Designing a minibinder against a Rotaria glycoside hydrolase domain

How can a small protein hold on to a surface that mixes oily side chains, charged groups and the edge of a strand? Nonpolar groups favor being covered, whereas charges and backbone groups need new partners if they are taken away from water. This is the problem posed by a site on a glycoside hydrolase family 31 TIM barrel domain-containing protein from an unclassified Rotaria.

The target sequence, which may be one domain of that protein, is: MFNDYISHNIQFGIINIDSTWATNFNTFIFDPIKFPTIRNMLDGFRKKNIHIVLWMTSMINIDSPNYQYAQDHGYLFNKTIKWWHGPGRLLNYFNVEAVNWWHSQIERLIDDVGPIHAFKV

The starting binder, 70 residues long, is: SEEDLSEEEAREKAARLRRELAALSRRIEAGEDTRAVRGREFAVAMALQSVLILRLGIQNPPEGVLYWQR

Every structure here, and every verdict on whether binding rises, falls or holds steady, comes from computation rather than measurement. Each round makes one mutation in the binder and compares the result with the best design so far.

1. What happens when W68Y puts a smaller aromatic ring in a loop near the binder's end? The design is predicted to bind more weakly. The tryptophan lies against the target's H103, I106, E107, I110 and F119, and hydrogen bonds to E107. Tyrosine keeps that bond and most of those neighbors but loses H103, and new contacts elsewhere do not compensate. The broader double ring probably covers this largely nonpolar patch better, and W68 stays.

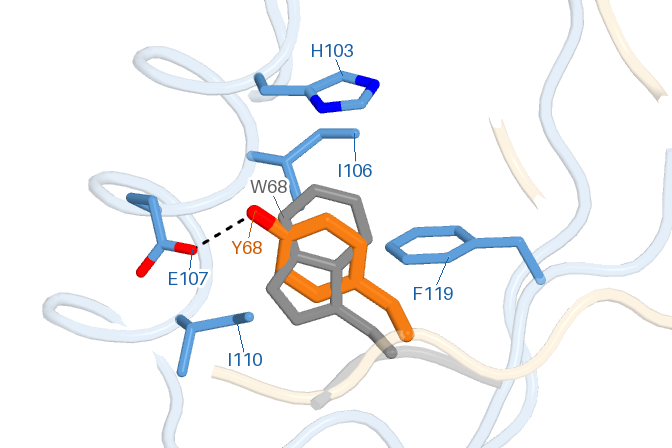
W68Y beside the target's H103, I106, E107, I110 and F119, with the old side chain in gray, the new one in orange and target residues in blue. Each close-up shows one of several predicted models, with close polar atoms joined by dashes; the text counts only contacts that most of the models share.

2. How does the binder respond to L66D, which places an acid in its strand? Predicted binding is far weaker, and the complex can no longer be modelled with confidence. The leucine rests on the target's V121 while its backbone hydrogen bonds to the backbone of the target's F119. With no reliable structure the explanation is tentative, but aspartate is a poor strand former, and its charge would be costly to bury beside valine. Leucine is retained.

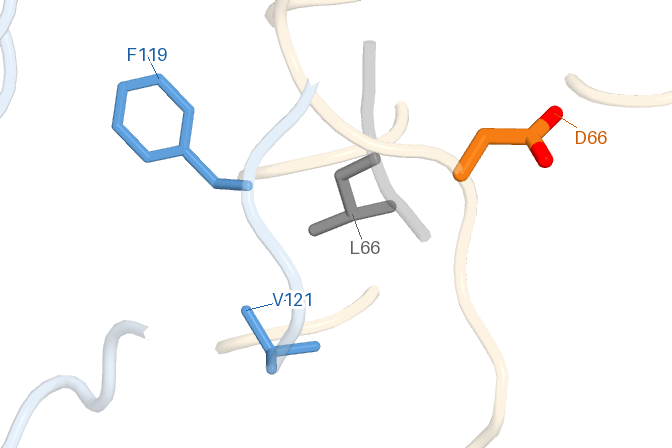
L66D with the target's F119 and V121.

3. What does R70K do by trading one positive residue for another at the binder's tip? It is predicted to weaken binding. Arginine forms salt bridges with the target's E107 and D111 and leans on I110, whereas lysine only grazes the three. Charge alone seems insufficient: arginine's longer reach and broad, forked end may be what lets it engage both acids. R70 remains.

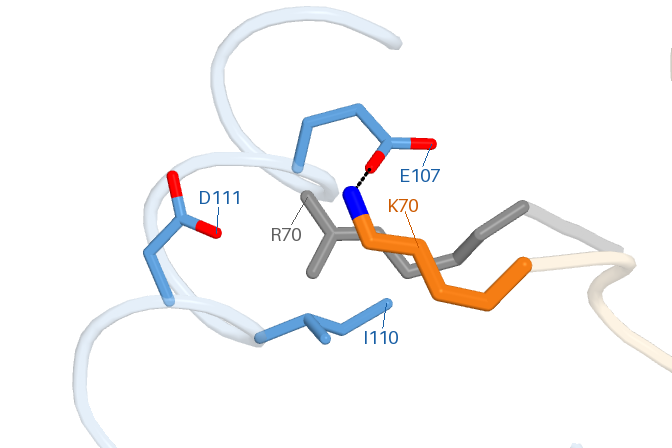
R70K with the target's E107, I110 and D111.

4. What follows when E3D shortens an acid in the binder's opening loop? Predicted binding is about the same. Glutamate touches the target's F77 and N78 and hydrogen bonds to the backbone of N78 and K79. Aspartate keeps only the contact and bond with N78, which suggests that the others add little. The mutation is not carried forward.

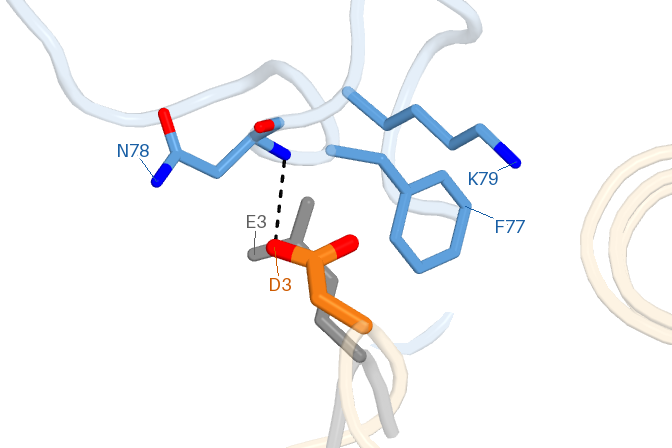
E3D with the target's F77, N78 and K79.

5. And if E3K reverses the charge there? The design is predicted to bind about as tightly as before. Lysine gives up the glutamate's hydrogen bonds and merely brushes the target's N78. A flexible chain end exposed to water may gain little from such bonds, since water can supply them too. E3 stays.

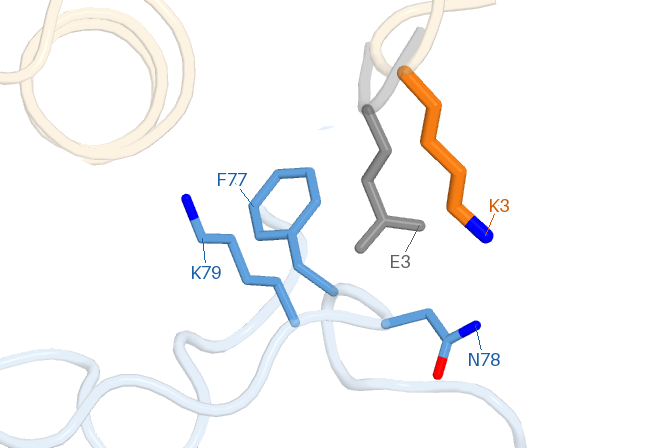
E3K with the target's F77, N78 and K79.

6. How does R70Q, a neutral polar residue at the binder's tip, compare? Predicted binding is weaker. Glutamine still meets the target's I110, reaches P115 and hydrogen bonds to the backbone of I116, while the binder's W68 gains a backbone bond to the target's H117. These additions apparently cannot replace the salt bridges to E107 and D111, so arginine is kept.

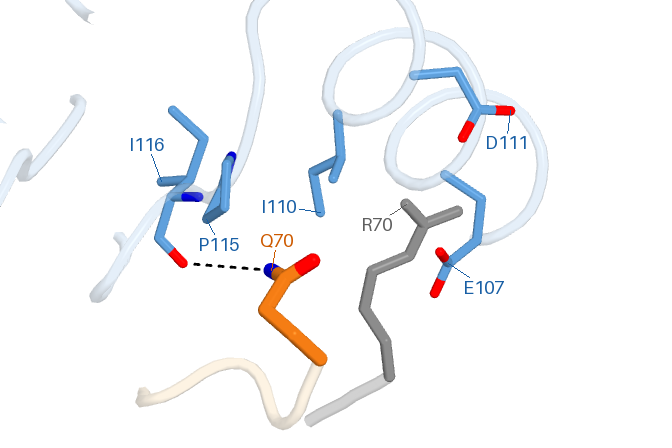
R70Q with the target's E107, I110, D111, P115 and I116.

7. What about R70N, with its shorter amide? This mutation is predicted to weaken binding. Asparagine forms neither salt bridge and makes only glancing contact with the target's I110, P115 and I116. Like lysine and glutamine, it fails to engage the pair of acids, the likely common reason for these losses. The starting binder remains the best design so far.

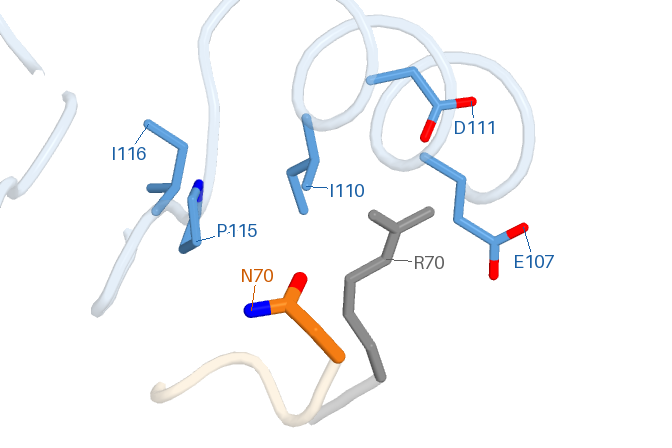
R70N with the target's E107, I110, D111, P115 and I116.

8. What comes of A47N, which adds a small amide to the binder's second helix? The design is predicted to bind more weakly. Alanine touches only the target's F94, while asparagine also meets Y93 and hydrogen bonds to the F94 backbone. Elsewhere several contacts form, and the binder's F42 loses the target's H103. The contacts offer no clear explanation, though asparagine's poor fit to helices may contribute. The mutation is dropped.

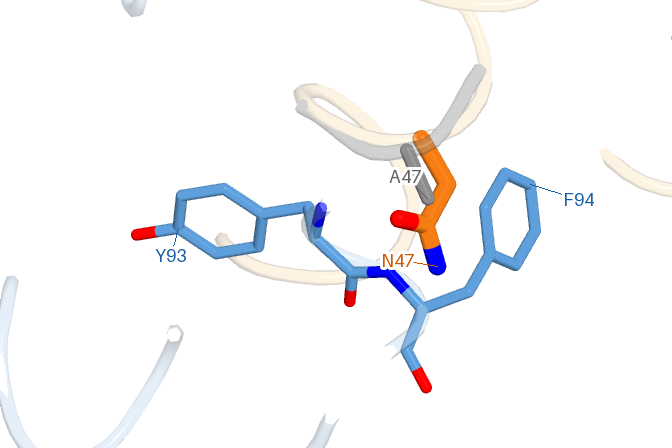
A47N with the target's Y93 and F94.

9. What is the effect of G64R, which gives a glycine in the binder's strand a long, charged side chain? Predicted binding is stronger. Both residues make the same backbone hydrogen bond with the target's V121, and no new contact accounts for the gain. One possibility is that replacing flexible glycine steadies the strand in its bound shape. R64 becomes part of the best design so far.

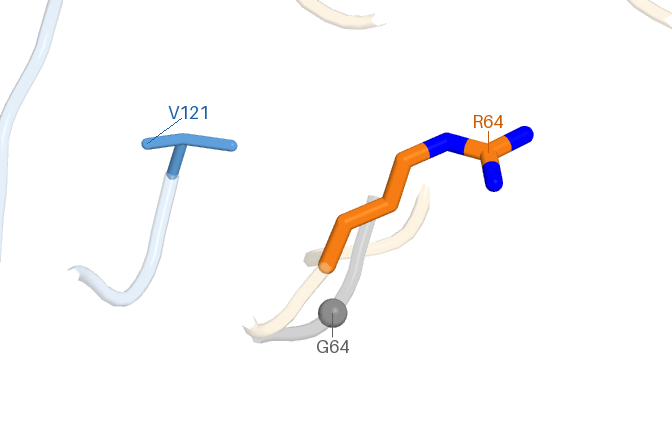
G64R with the target's V121.

10. With R64 in place, what does removing a charge through E3Q do? It leaves predicted binding essentially unchanged. Glutamine retains the contact with the target's N78 and the hydrogen bond to its backbone, but loses F77 and K79. Negative, positive and neutral residues have now all been tolerated here. Glutamate is left in place.

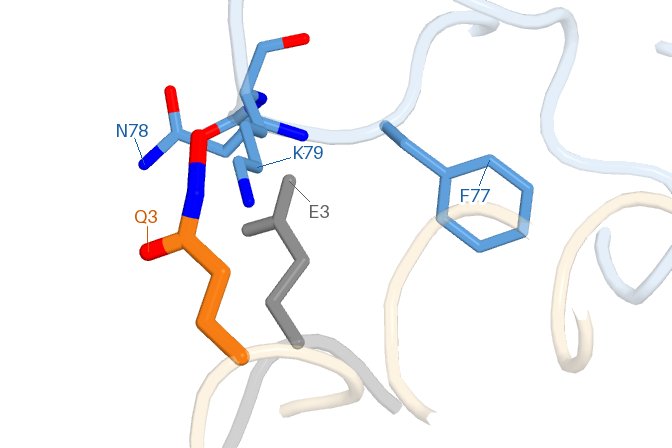
E3Q with the target's F77, N78 and K79.

11. What changes when P62N replaces a proline in the loop before the binder's strand? Predicted binding holds steady. Proline and asparagine alike sit at the very fringe of the target's V121, so the position seems to contribute little directly. An added contact between the binder's R70 and the target's E107 brings no evident benefit, and P62 stays.

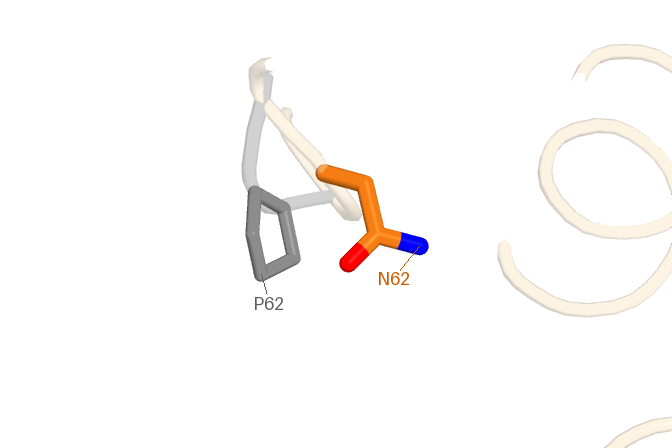
P62N, with no target residue near enough to be drawn.

12. How does E3D fare in the design that carries R64? It is predicted to bind about as well as the best design so far. This time aspartate makes no hydrogen bond and only skims the target's F77 and N78. The same mutation has given different contacts with the same outcome, another hint that this end of the binder is loosely held. E3 is retained.

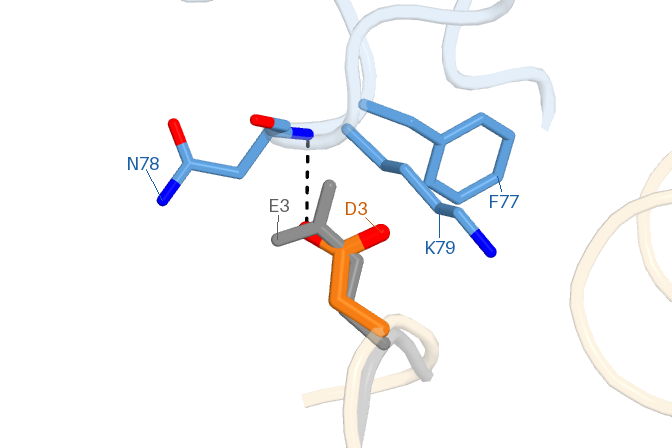
E3D with the target's F77, N78 and K79.

13. What happens when I53V trims one carbon from a side chain in the binder's second helix? There is no appreciable change in predicted binding. Valine sits against the target's L90 just as isoleucine does, so either branched nonpolar residue appears sufficient to cover it. Isoleucine stays.

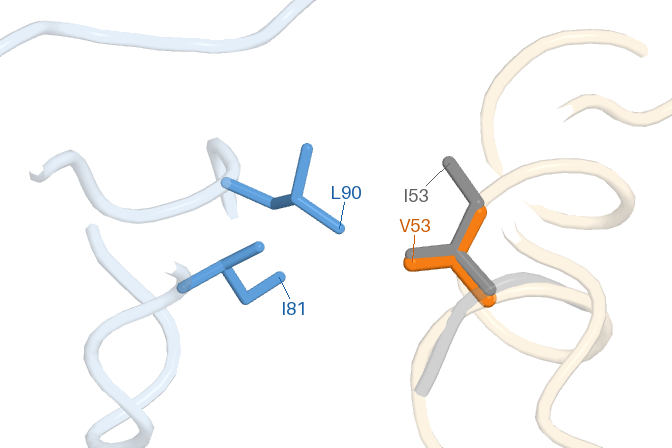
I53V with the target's I81 and L90.

14. How does the binder's strand take to an aromatic ring through L66F? Predicted binding is about the same. Phenylalanine preserves the backbone bond to the target's F119 and the contact with V121. The binder's F42 and E63 also reach V121, and E63 hydrogen bonds to the target's W55, without a net gain. Set beside aspartate, this suggests that nonpolar character matters more here than exact shape. L66 remains.

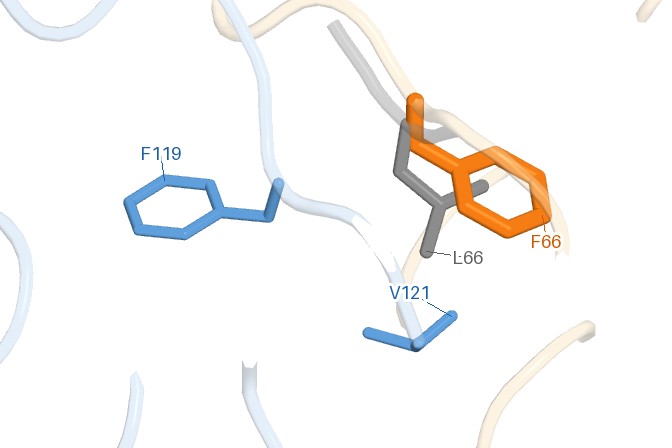
L66F with the target's F119 and V121.

15. What does Q49Y do by placing a ring on the binder's second helix? The mutation is predicted to leave binding much as it was. Glutamine scarcely reaches the target's V121, while tyrosine lies against it. The binder's M46 and L66 already contact that valine, so further cover may be worth little. Q49 is kept.

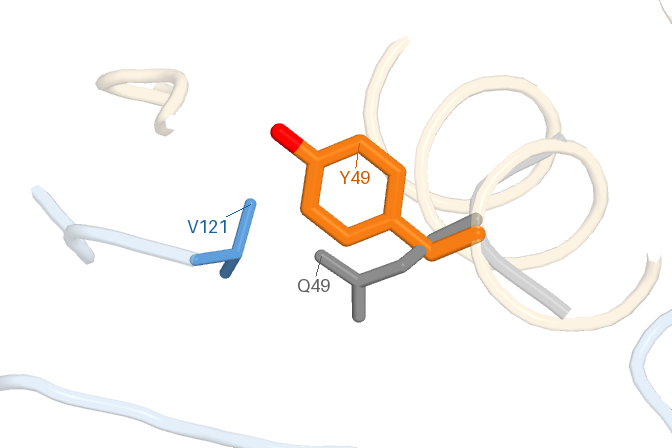
Q49Y with the target's V121.

16. What results from S50M, a longer and oilier residue in the same helix? The design is predicted to bind more weakly. Serine sits against the target's F77, and methionine extends to N92 and F94 as well, but the binder's L54 loses contact with the target's K79. The larger side chain may crowd this spot and disturb the seating of the helix. Serine stays.

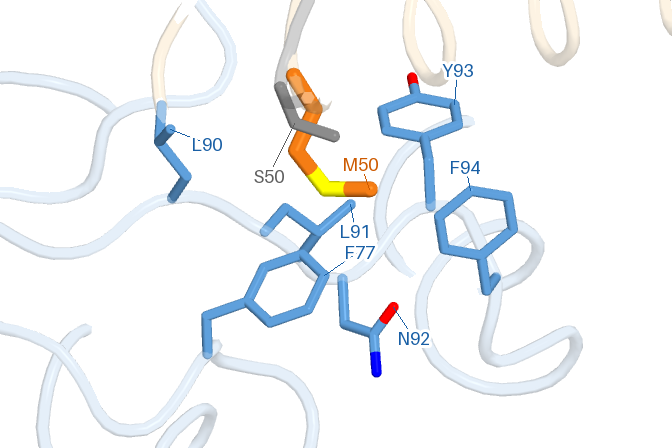
S50M with the target's F77, L90, L91, N92, Y93 and F94.

17. What happens when A43R puts a long, basic side chain earlier in that helix? The design is predicted to bind more tightly. Alanine touches the target's Y93, whereas arginine reaches V99 and H103 instead. Neighbors adjust too: the binder's M46 gains the target's M56, and the binder's F42 loses I106. No new salt bridge appears, so the benefit may come from arginine's long stem covering more of the target's helix. R43 joins R64 in the best design so far.

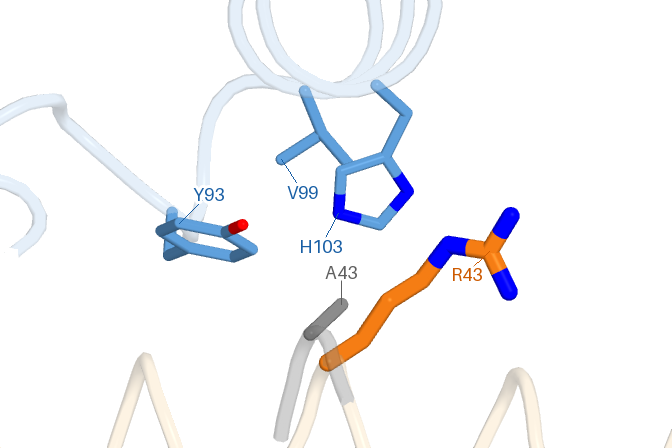
A43R with the target's Y93, V99 and H103.

18. What does A47Q, an amide one helical turn farther along, bring? It is predicted to strengthen binding. Glutamine keeps alanine's contact with the target's F94, adds Y93 and hydrogen bonds to the Y93 backbone. The binder's L54 and W68 also gain backbone bonds, to the target's K79 and H117 respectively. Compared with asparagine, which bonded to F94, glutamine reaches farther and suits a helix better. That may explain their opposite outcomes, although asparagine was tried without R43 and R64. Q47 is carried forward.

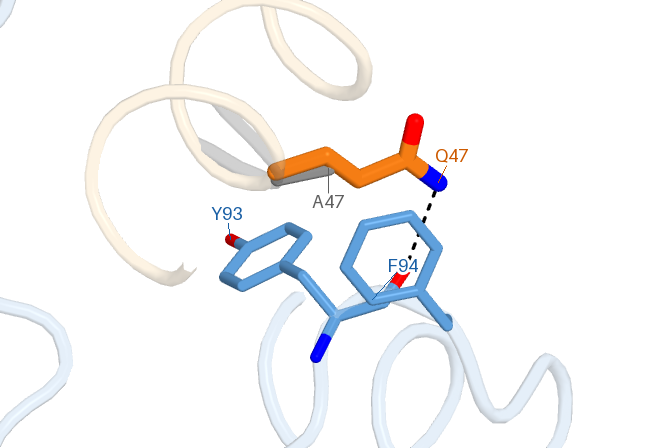
A47Q with the target's Y93 and F94.

19. What follows when E63N swaps an acid for an amide just before the binder's strand? Predicted binding is little changed. Both residues touch the target's K120. Asparagine adds a hydrogen bond to the backbone of the target's V121, while the backbone bond between the binder's W68 and the target's H117 disappears. The changes may offset each other, or both may be minor. E63 stays.

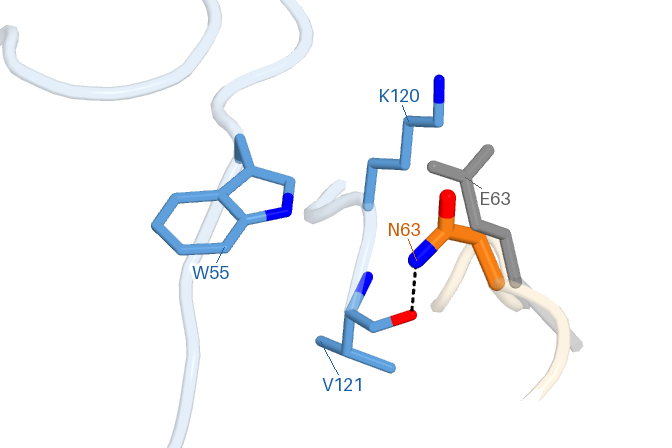
E63N with the target's W55, K120 and V121.

The best design overall carries G64R, A43R and A47Q. It is predicted to bind far more tightly than the starting binder, and its interface is modelled with confidence.

Its sequence is: SEEDLSEEEAREKAARLRRELAALSRRIEAGEDTRAVRGREFRVAMQLQSVLILRLGIQNPPERVLYWQR

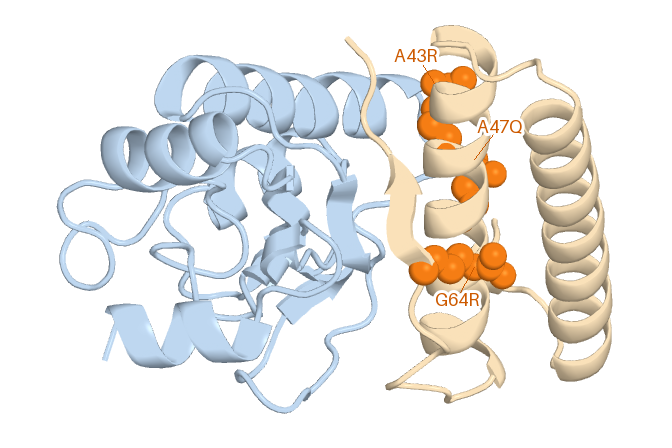
The whole final complex, with the target in pale blue, the binder in pale orange and the side chains that differ from the start as orange spheres.

So what does this target want from a binder? The predictions favor a strand that pairs with the backbone of the target's F119 and V121, with arginine rather than glycine at binder position 64 and a nonpolar residue, leucine or phenylalanine, at 66. Beyond the strand, they favor tryptophan at 68 to cover the patch around the target's I106, I110 and F119, and arginine at 70 to pair with the target's E107 and D111.

Along the binder's second helix, the predictions favor arginine at 43 reaching the target's V99, glutamine at 47 bonding to the target's Y93 backbone, and a small residue such as serine at 50. The binder's F42, M46, V51 and L54 supply nonpolar contacts in the model, though none was varied. Binder positions 3, 49, 53, 62 and 63 tolerate the replacements tried.

Above all, the predictions argue against aspartate at 66. They also disfavor tyrosine at 68, lysine or an amide at 70, asparagine at 47 and methionine at 50. Extra contacts alone are a poor guide, since several mutations add them with no improvement in predicted binding.